# Reshaping a minibinder for a GIY-YIG nuclease family protein

The target, a GIY-YIG nuclease family protein from Fusobacteriaceae, or possibly one domain of it: MESNLWYVYMLRCEDNSIYTGIAKNYEKRFKEHLDGVGAKYTKSRKPVKIEKIFQCFTRSEASKLEYKIKKLTKIKKEKLIFE

The starting design, a 94-residue minibinder: MKKYDKALKSLLRSAIIVFKMIKKKIDKSKSLKVKQALADRMFELFEVVLKKIAKSFNPYVRKLGKEALEMAKQFDLEDMIDFLEDQLDILENQ

The site centres on a target loop, G36 to A39, whose small residues leave the backbone accessible. Around it lie the target's basic R29, K40, K43 and R59, acidic E32, D35 and E66, and aromatic Y19 and Y41.

All structures and outcomes here are computed, not measured. Each mutant is compared with the parent, meaning the best design so far.

## 1. D27K and F43L

Is the D27K, F43L mutant a better binder than the starting design?

No, it is predicted to be far poorer. In the parent, binder D27 lies near the like-charged target E32, while F43 rests against target G38, A39 and K40. The mutant cannot be placed reliably, so its contacts are unknown. Losing the ring may outweigh any relief of repulsion, but the swaps cannot be judged separately.

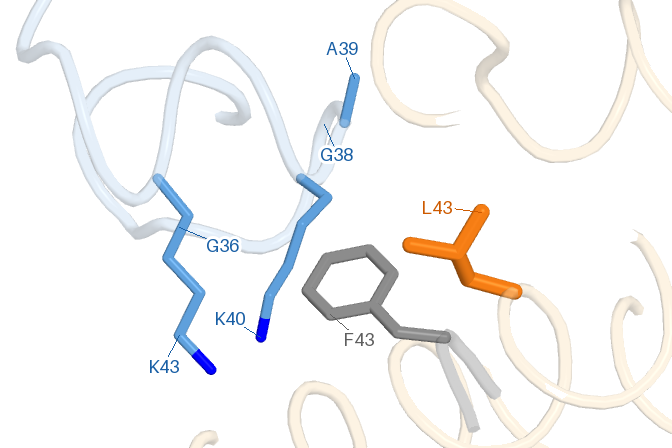
F43L beside target G38, A39 and K40, with the old side chain gray, the new one orange and target residues blue. Throughout, dashed lines are the polar contacts of just the one model drawn; some don't hold up in repeat predictions, and the text doesn't count them.

## 2. Q36Y

Would Q36Y count as an affinity-maturing swap?

No, predicted affinity erodes sharply. The glutamine, on binder helix 2, hydrogen-bonds to the backbone of target D35. Tyrosine lies against target G36 instead, and that contact probably cannot make up for a well-aimed hydrogen bond.

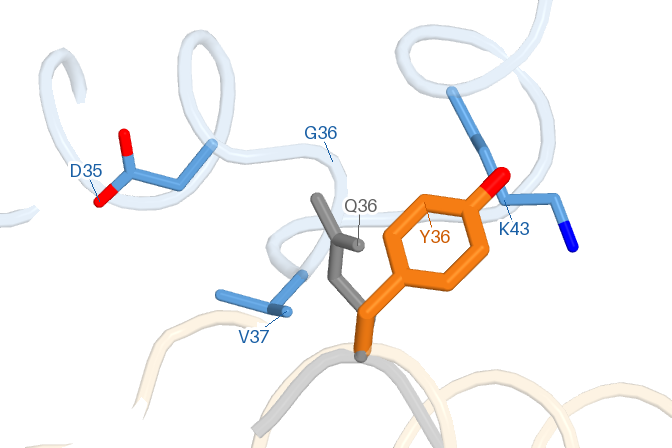
Q36Y with target D35, G36 and V37.

## 3. D82Y

What does D82Y do to binding?

Binding is predicted to become stronger, and this mutant becomes the parent. The aspartate on binder helix 4 forms a salt bridge with target R59. Tyrosine gives up that bridge but stays against R59 and reaches target W6. An aromatic ring suits both arginine and tryptophan as neighbours, which may explain the gain. Elsewhere, binder M71, D76 and E78 add contact with target Y67, G38 and R29 respectively, while binder E47 loses its bridge to target K40.

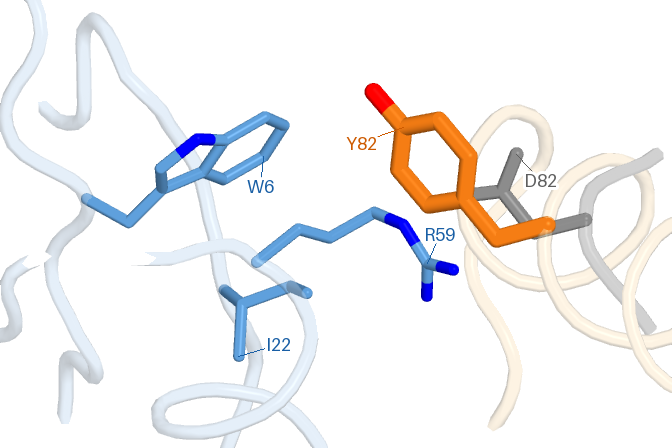
D82Y with target W6, I22 and R59.

## 4. F43M and D86K

Would F43M with D86K strengthen the binder's grip?

No, the modelled grip stays roughly where it was, and the parent is kept. Methionine touches target A39 and K40 as phenylalanine does, trading G38 for K43, so a long nonpolar chain seems an adequate substitute. Lysine at 86 loses the salt bridge to target R59, but binder D79 picks one up, perhaps compensating.

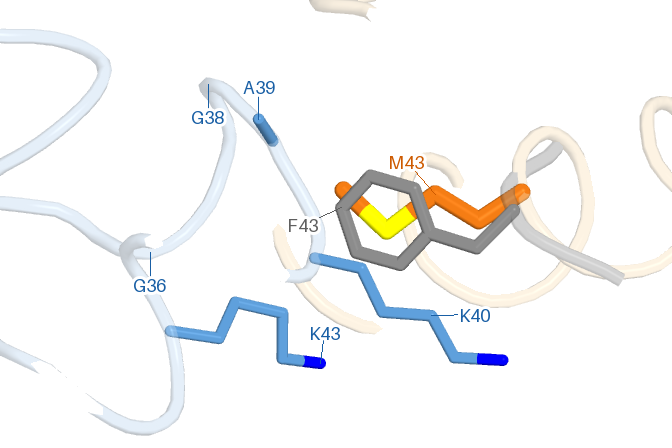
F43M with target G38, A39, K40 and K43.

## 5. F43D and E78Q

Gain, loss or no change from F43D with E78Q?

A predicted loss. Where phenylalanine covers target G38 to K40, the short, charged aspartate only grazes K40. Glutamine at binder position 78 still lies against target R29 but has no charge for the salt bridge. Either swap could be responsible.

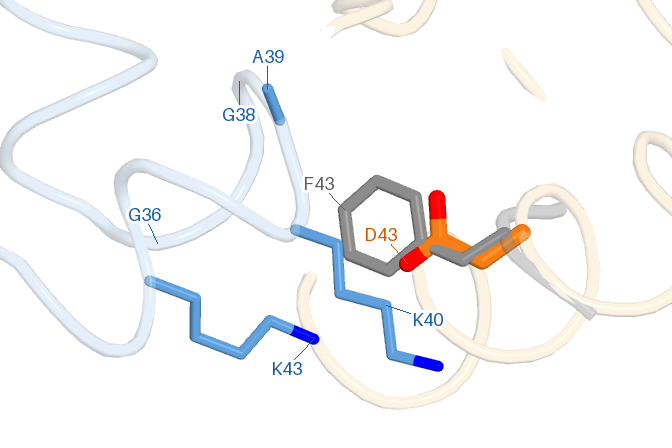
F43D with target G38, A39 and K40.

## 6. L32K

Does the L32K version bind better than the parent?

No, it is computed to be a poorer binder. Both leucine and lysine at this helix 2 position touch target D35, and no salt bridge appears despite the opposite charges. Binder F43 also slips away from target G38, but the contacts offer no clear explanation.

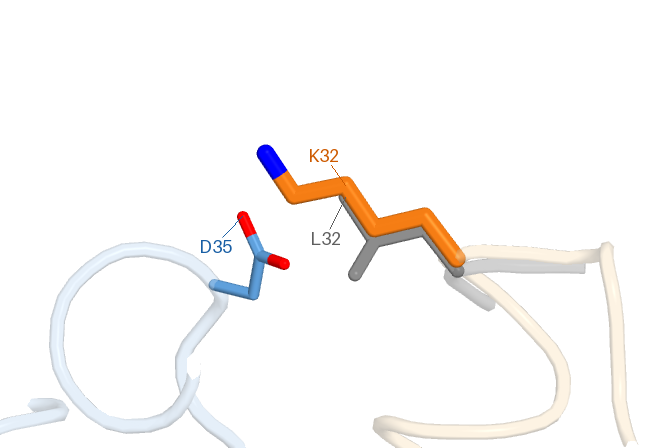
L32K beside target D35.

## 7. D86Y

Would D86Y mature the binder's affinity?

No, predicted affinity stays flat, so the swap is not kept. The helix 4 aspartate pairs with target R59, whereas tyrosine finds no lasting partner. As in mutant 4, binder D79 takes up R59 and binder E47 regains target K40, which may cover the loss.

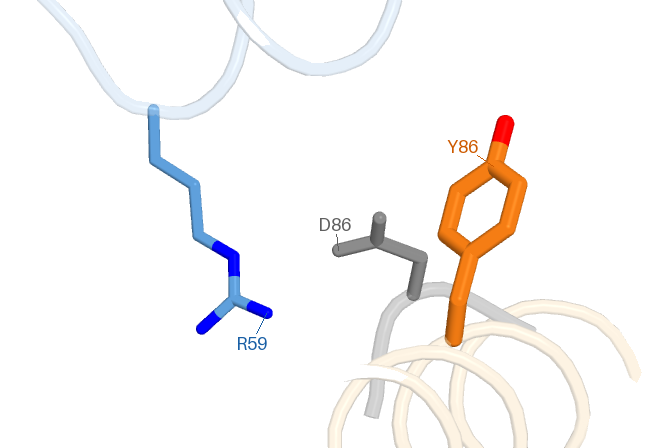
D86Y with target R59.

## 8. E67D and L77N

What consequence do E67D and L77N have for binding?

Binding is predicted to become much weaker. In the parent, binder E67 only brushes target K71, while L77 on helix 4 makes a main-chain hydrogen bond with the backbone of target G38. No trustworthy arrangement emerges for the mutant. Asparagine has the same backbone, so if that swap is to blame, leucine's nonpolar side chain may be what holds the segment in position.

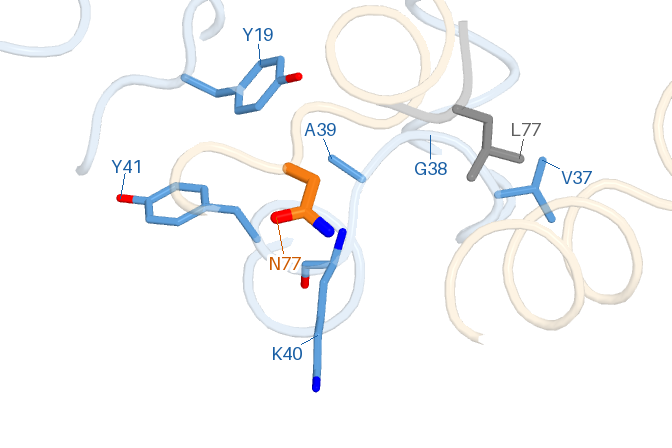
L77N, laid onto the parent's pose, with target V37, G38 and A39.

## 9. K73D and Y82D

Would K73D with Y82D tighten the hold on the target?

No, computed binding is about the same, and the parent stays. Returning binder position 82 to aspartate restores the bridge to target R59 and gives up W6. In the binder's loop, D73 keeps the backbone hydrogen bonds to target K40 and Y41 and adds packing against Y41. Since Y82D alone would undo an earlier gain, K73D probably offsets it, perhaps because an acid suits the neighbourhood of K40.

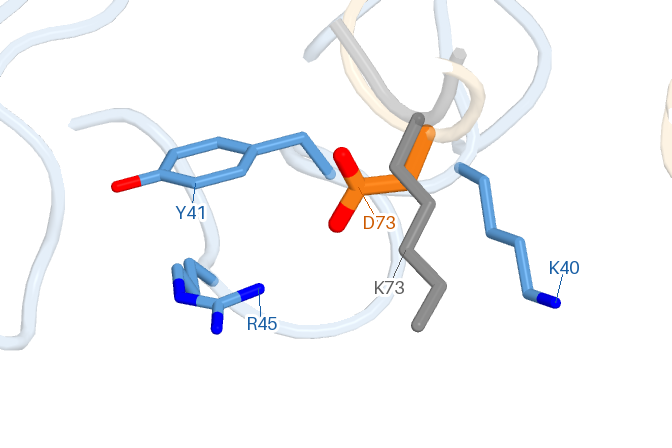
K73D with target K40, Y41 and R45.

## 10. F43A and D86E

Do F43A and D86E bring a gain, a loss or no change?

A large predicted loss. Alanine retains contact with target K40 but leaves G38 and A39, and glutamate at binder position 86 fails to keep the bridge to target R59. Other mutants lose that bridge without evident cost, so the missing bulk at 43 is the likelier cause, although here binder D79 does not step in.

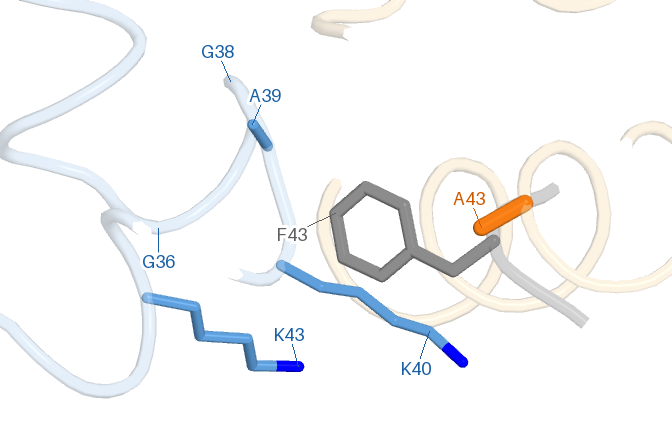
F43A with target G38, A39 and K40.

## 11. E67D

Is the mutant with E67D alone a better binder than the parent?

No, they are predicted to be on par, and the parent is retained. Shortening this helix 3 side chain removes a marginal contact with target K71, and binder M71 parts from target Y67. This tolerance points to L77N as the main trouble in mutant 8.

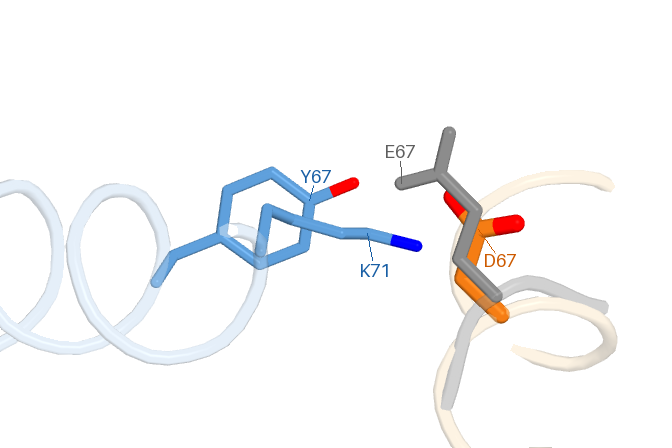
E67D with target Y67 and K71.

## 12. D79Y and Y82V

Are D79Y and Y82V an affinity-maturing pair?

No, modelled affinity falls steeply. Tyrosine at binder position 79 removes a like charge near target E66 and settles against target I22, S63 and E66. Valine at 82 keeps target R59 but loses W6. Losing the ring at 82, crowding at 79, or both may be responsible; new contacts do not guarantee a better prediction.

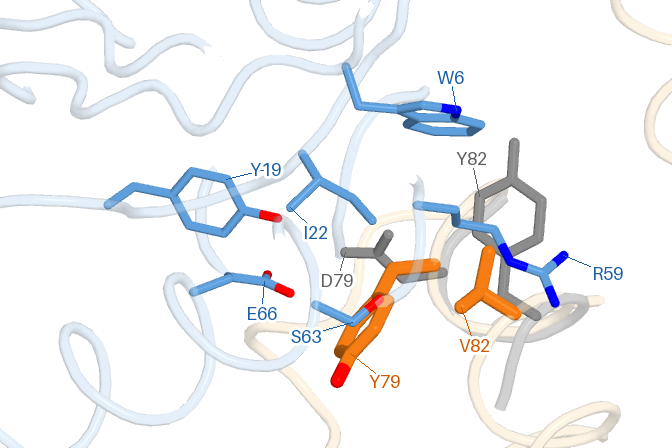
D79Y and Y82V with target W6, I22, R59, S63 and E66.

## 13. K73D and D79S

How do K73D and D79S affect binding?

Predicted binding becomes stronger, and both swaps join Y82 in the new parent. Binder D73 again keeps its backbone bonds and adds contact with target Y41, while binder E47 regains its bridge to target K40. Serine at 79 only skims target I22 and E66, but it removes an acid from beside E66. Both swaps plausibly ease charge repulsion, though their shares are not separated.

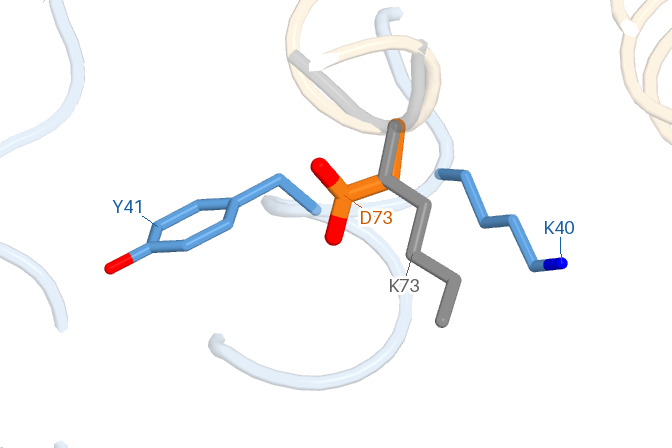
K73D with target K40 and Y41.

## 14. Q36F

Would Q36F strengthen the grip on the target?

No, it weakens the predicted grip. Phenylalanine leans on target G36 and V37 but cannot supply glutamine's hydrogen bond to the backbone of target D35. Both aromatic swaps here lose that bond and fare worse, suggesting that it matters more than added surface.

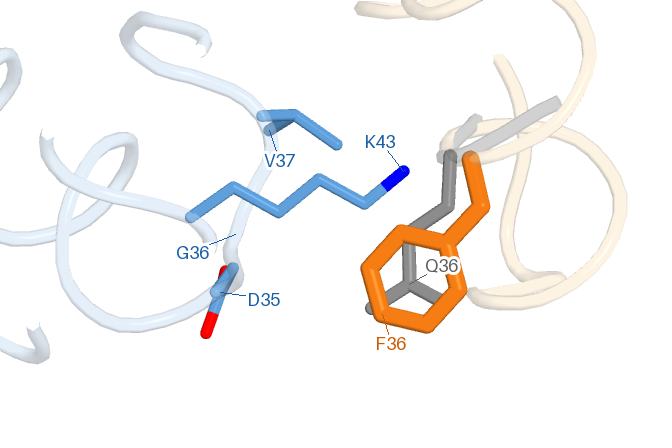
Q36F with target D35, G36 and V37.

## 15. D27Q and D40P

Gain, loss or no change from D27Q with D40P?

A heavy computed loss. Glutamine on binder helix 1 replaces a like-charge encounter with a hydrogen bond to target E32, but binder K23 loses its bridge to that residue. Proline at 40 gives up the bridge to target K43. Lacking a backbone amide hydrogen, it may also distort helix 2, though the pair leaves the blame uncertain.

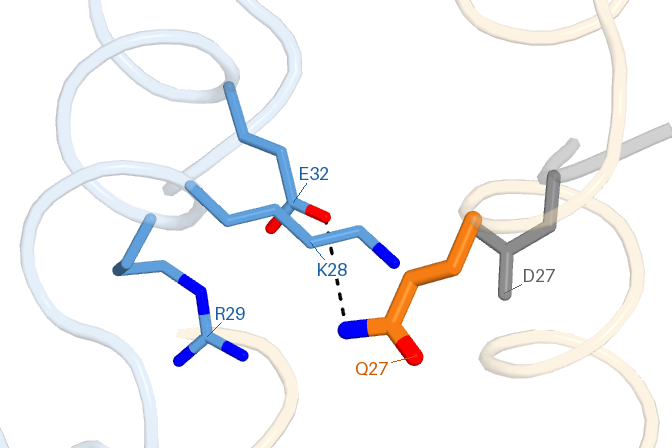
D27Q with target K28, R29 and E32.

## 16. D40L and D76E

Does the version with D40L and D76E outdo the parent?

No, it is expected to bind less well. Leucine at 40 loses the bridge to target K43. In the binder's loop, D76 hydrogen-bonds to target Y9, pairs with R29 and touches G38. The longer glutamate keeps Y9 and R29, leaves G38, and reaches target Y19, G21, I22 and H33, but also nears the acidic E66. That repulsion or the lost bridge may outweigh the additions.

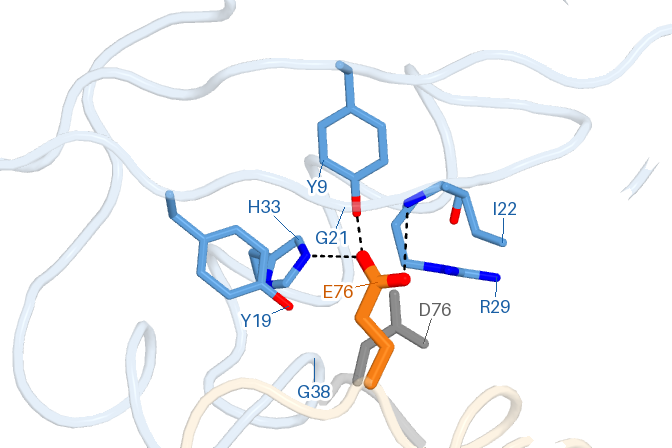
D76E with target Y9, Y19, I22, R29 and H33.

## 17. L32K and E67D

Would L32K with E67D mature affinity?

No, computed affinity stays level, and neither swap is kept. Binder position 32 still touches target D35. In this parent, binder E67 hydrogen-bonds to target Y67 and rests against it; aspartate keeps just the bond. The contacts do not explain why the earlier cost of L32K is absent.

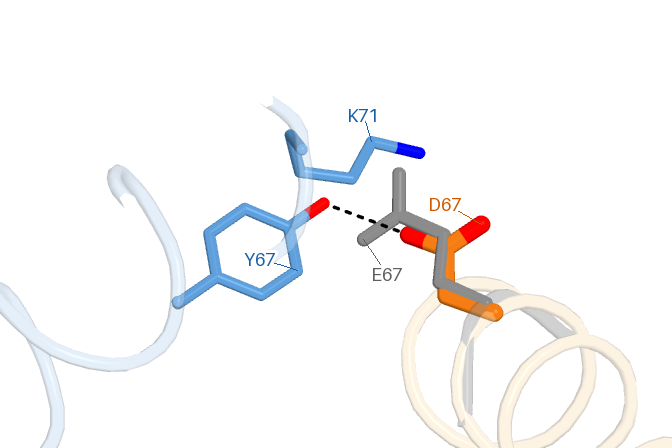
E67D beside target Y67 and K71.

## 18. L64Y and F75Y

What happens to binding with L64Y and F75Y?

It is predicted to become stronger, and both swaps are carried forward. Position 64 on binder helix 3 has no persistent target contact before or after. At loop position 75, either ring only grazes target Y19, G38 and A39. The contacts do not account for the gain; an effect on the binder's own fold is possible.

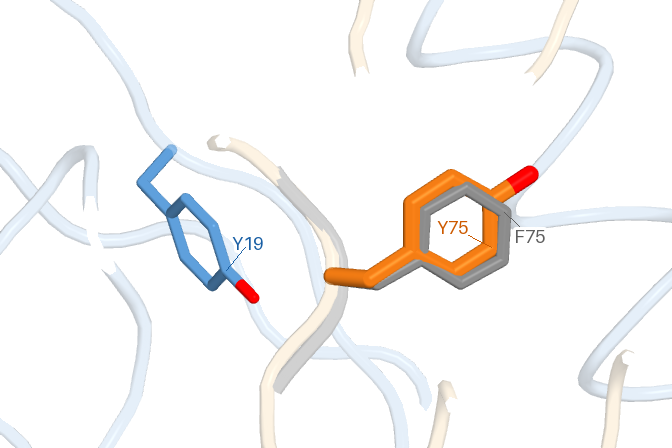
F75Y near target Y19.

## The resulting design

The best design overall is mutant 18, which carries L64Y, K73D, F75Y, D79S and D82Y. It is predicted to bind far better than the start, with a confidently modelled interface.

Its sequence: MKKYDKALKSLLRSAIIVFKMIKKKIDKSKSLKVKQALADRMFELFEVVLKKIAKSFNPYVRKYGKEALEMADQYDLESMIYFLEDQLDILENQ

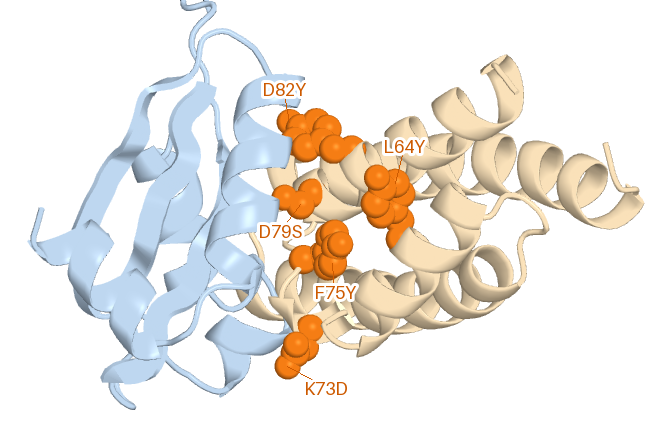
The whole final complex, with the target pale blue, the binder pale orange and side chains that differ from the start as orange spheres.

## What does this target want from a binder?

The predictions favor a binder that pairs backbone with backbone, position 73 with target K40 and Y41 and L77 with target G38, while binder D76 and E78 offer acids to target R29. On binder helix 2, they favor hydrogen-bonding glutamine at 36, a large nonpolar residue such as phenylalanine or methionine at 43, and probably an acid at 40 for target K43.

Tyrosine at binder position 82, against target W6, I22 and R59, is the one improvement shown by a lone swap. An acid at 73 with a small neutral residue at 79 is favored as a pair, as are tyrosines at 64 and 75. Binder position 86 can give up its acid, and 67 accepts a shorter one.

The predictions argue against aromatics at binder position 36 and, less consistently, lysine at 32. On evidence from paired swaps only, they also discourage smaller or charged residues at 43, proline at 40, asparagine at 77, and a bulky 79 combined with valine at 82.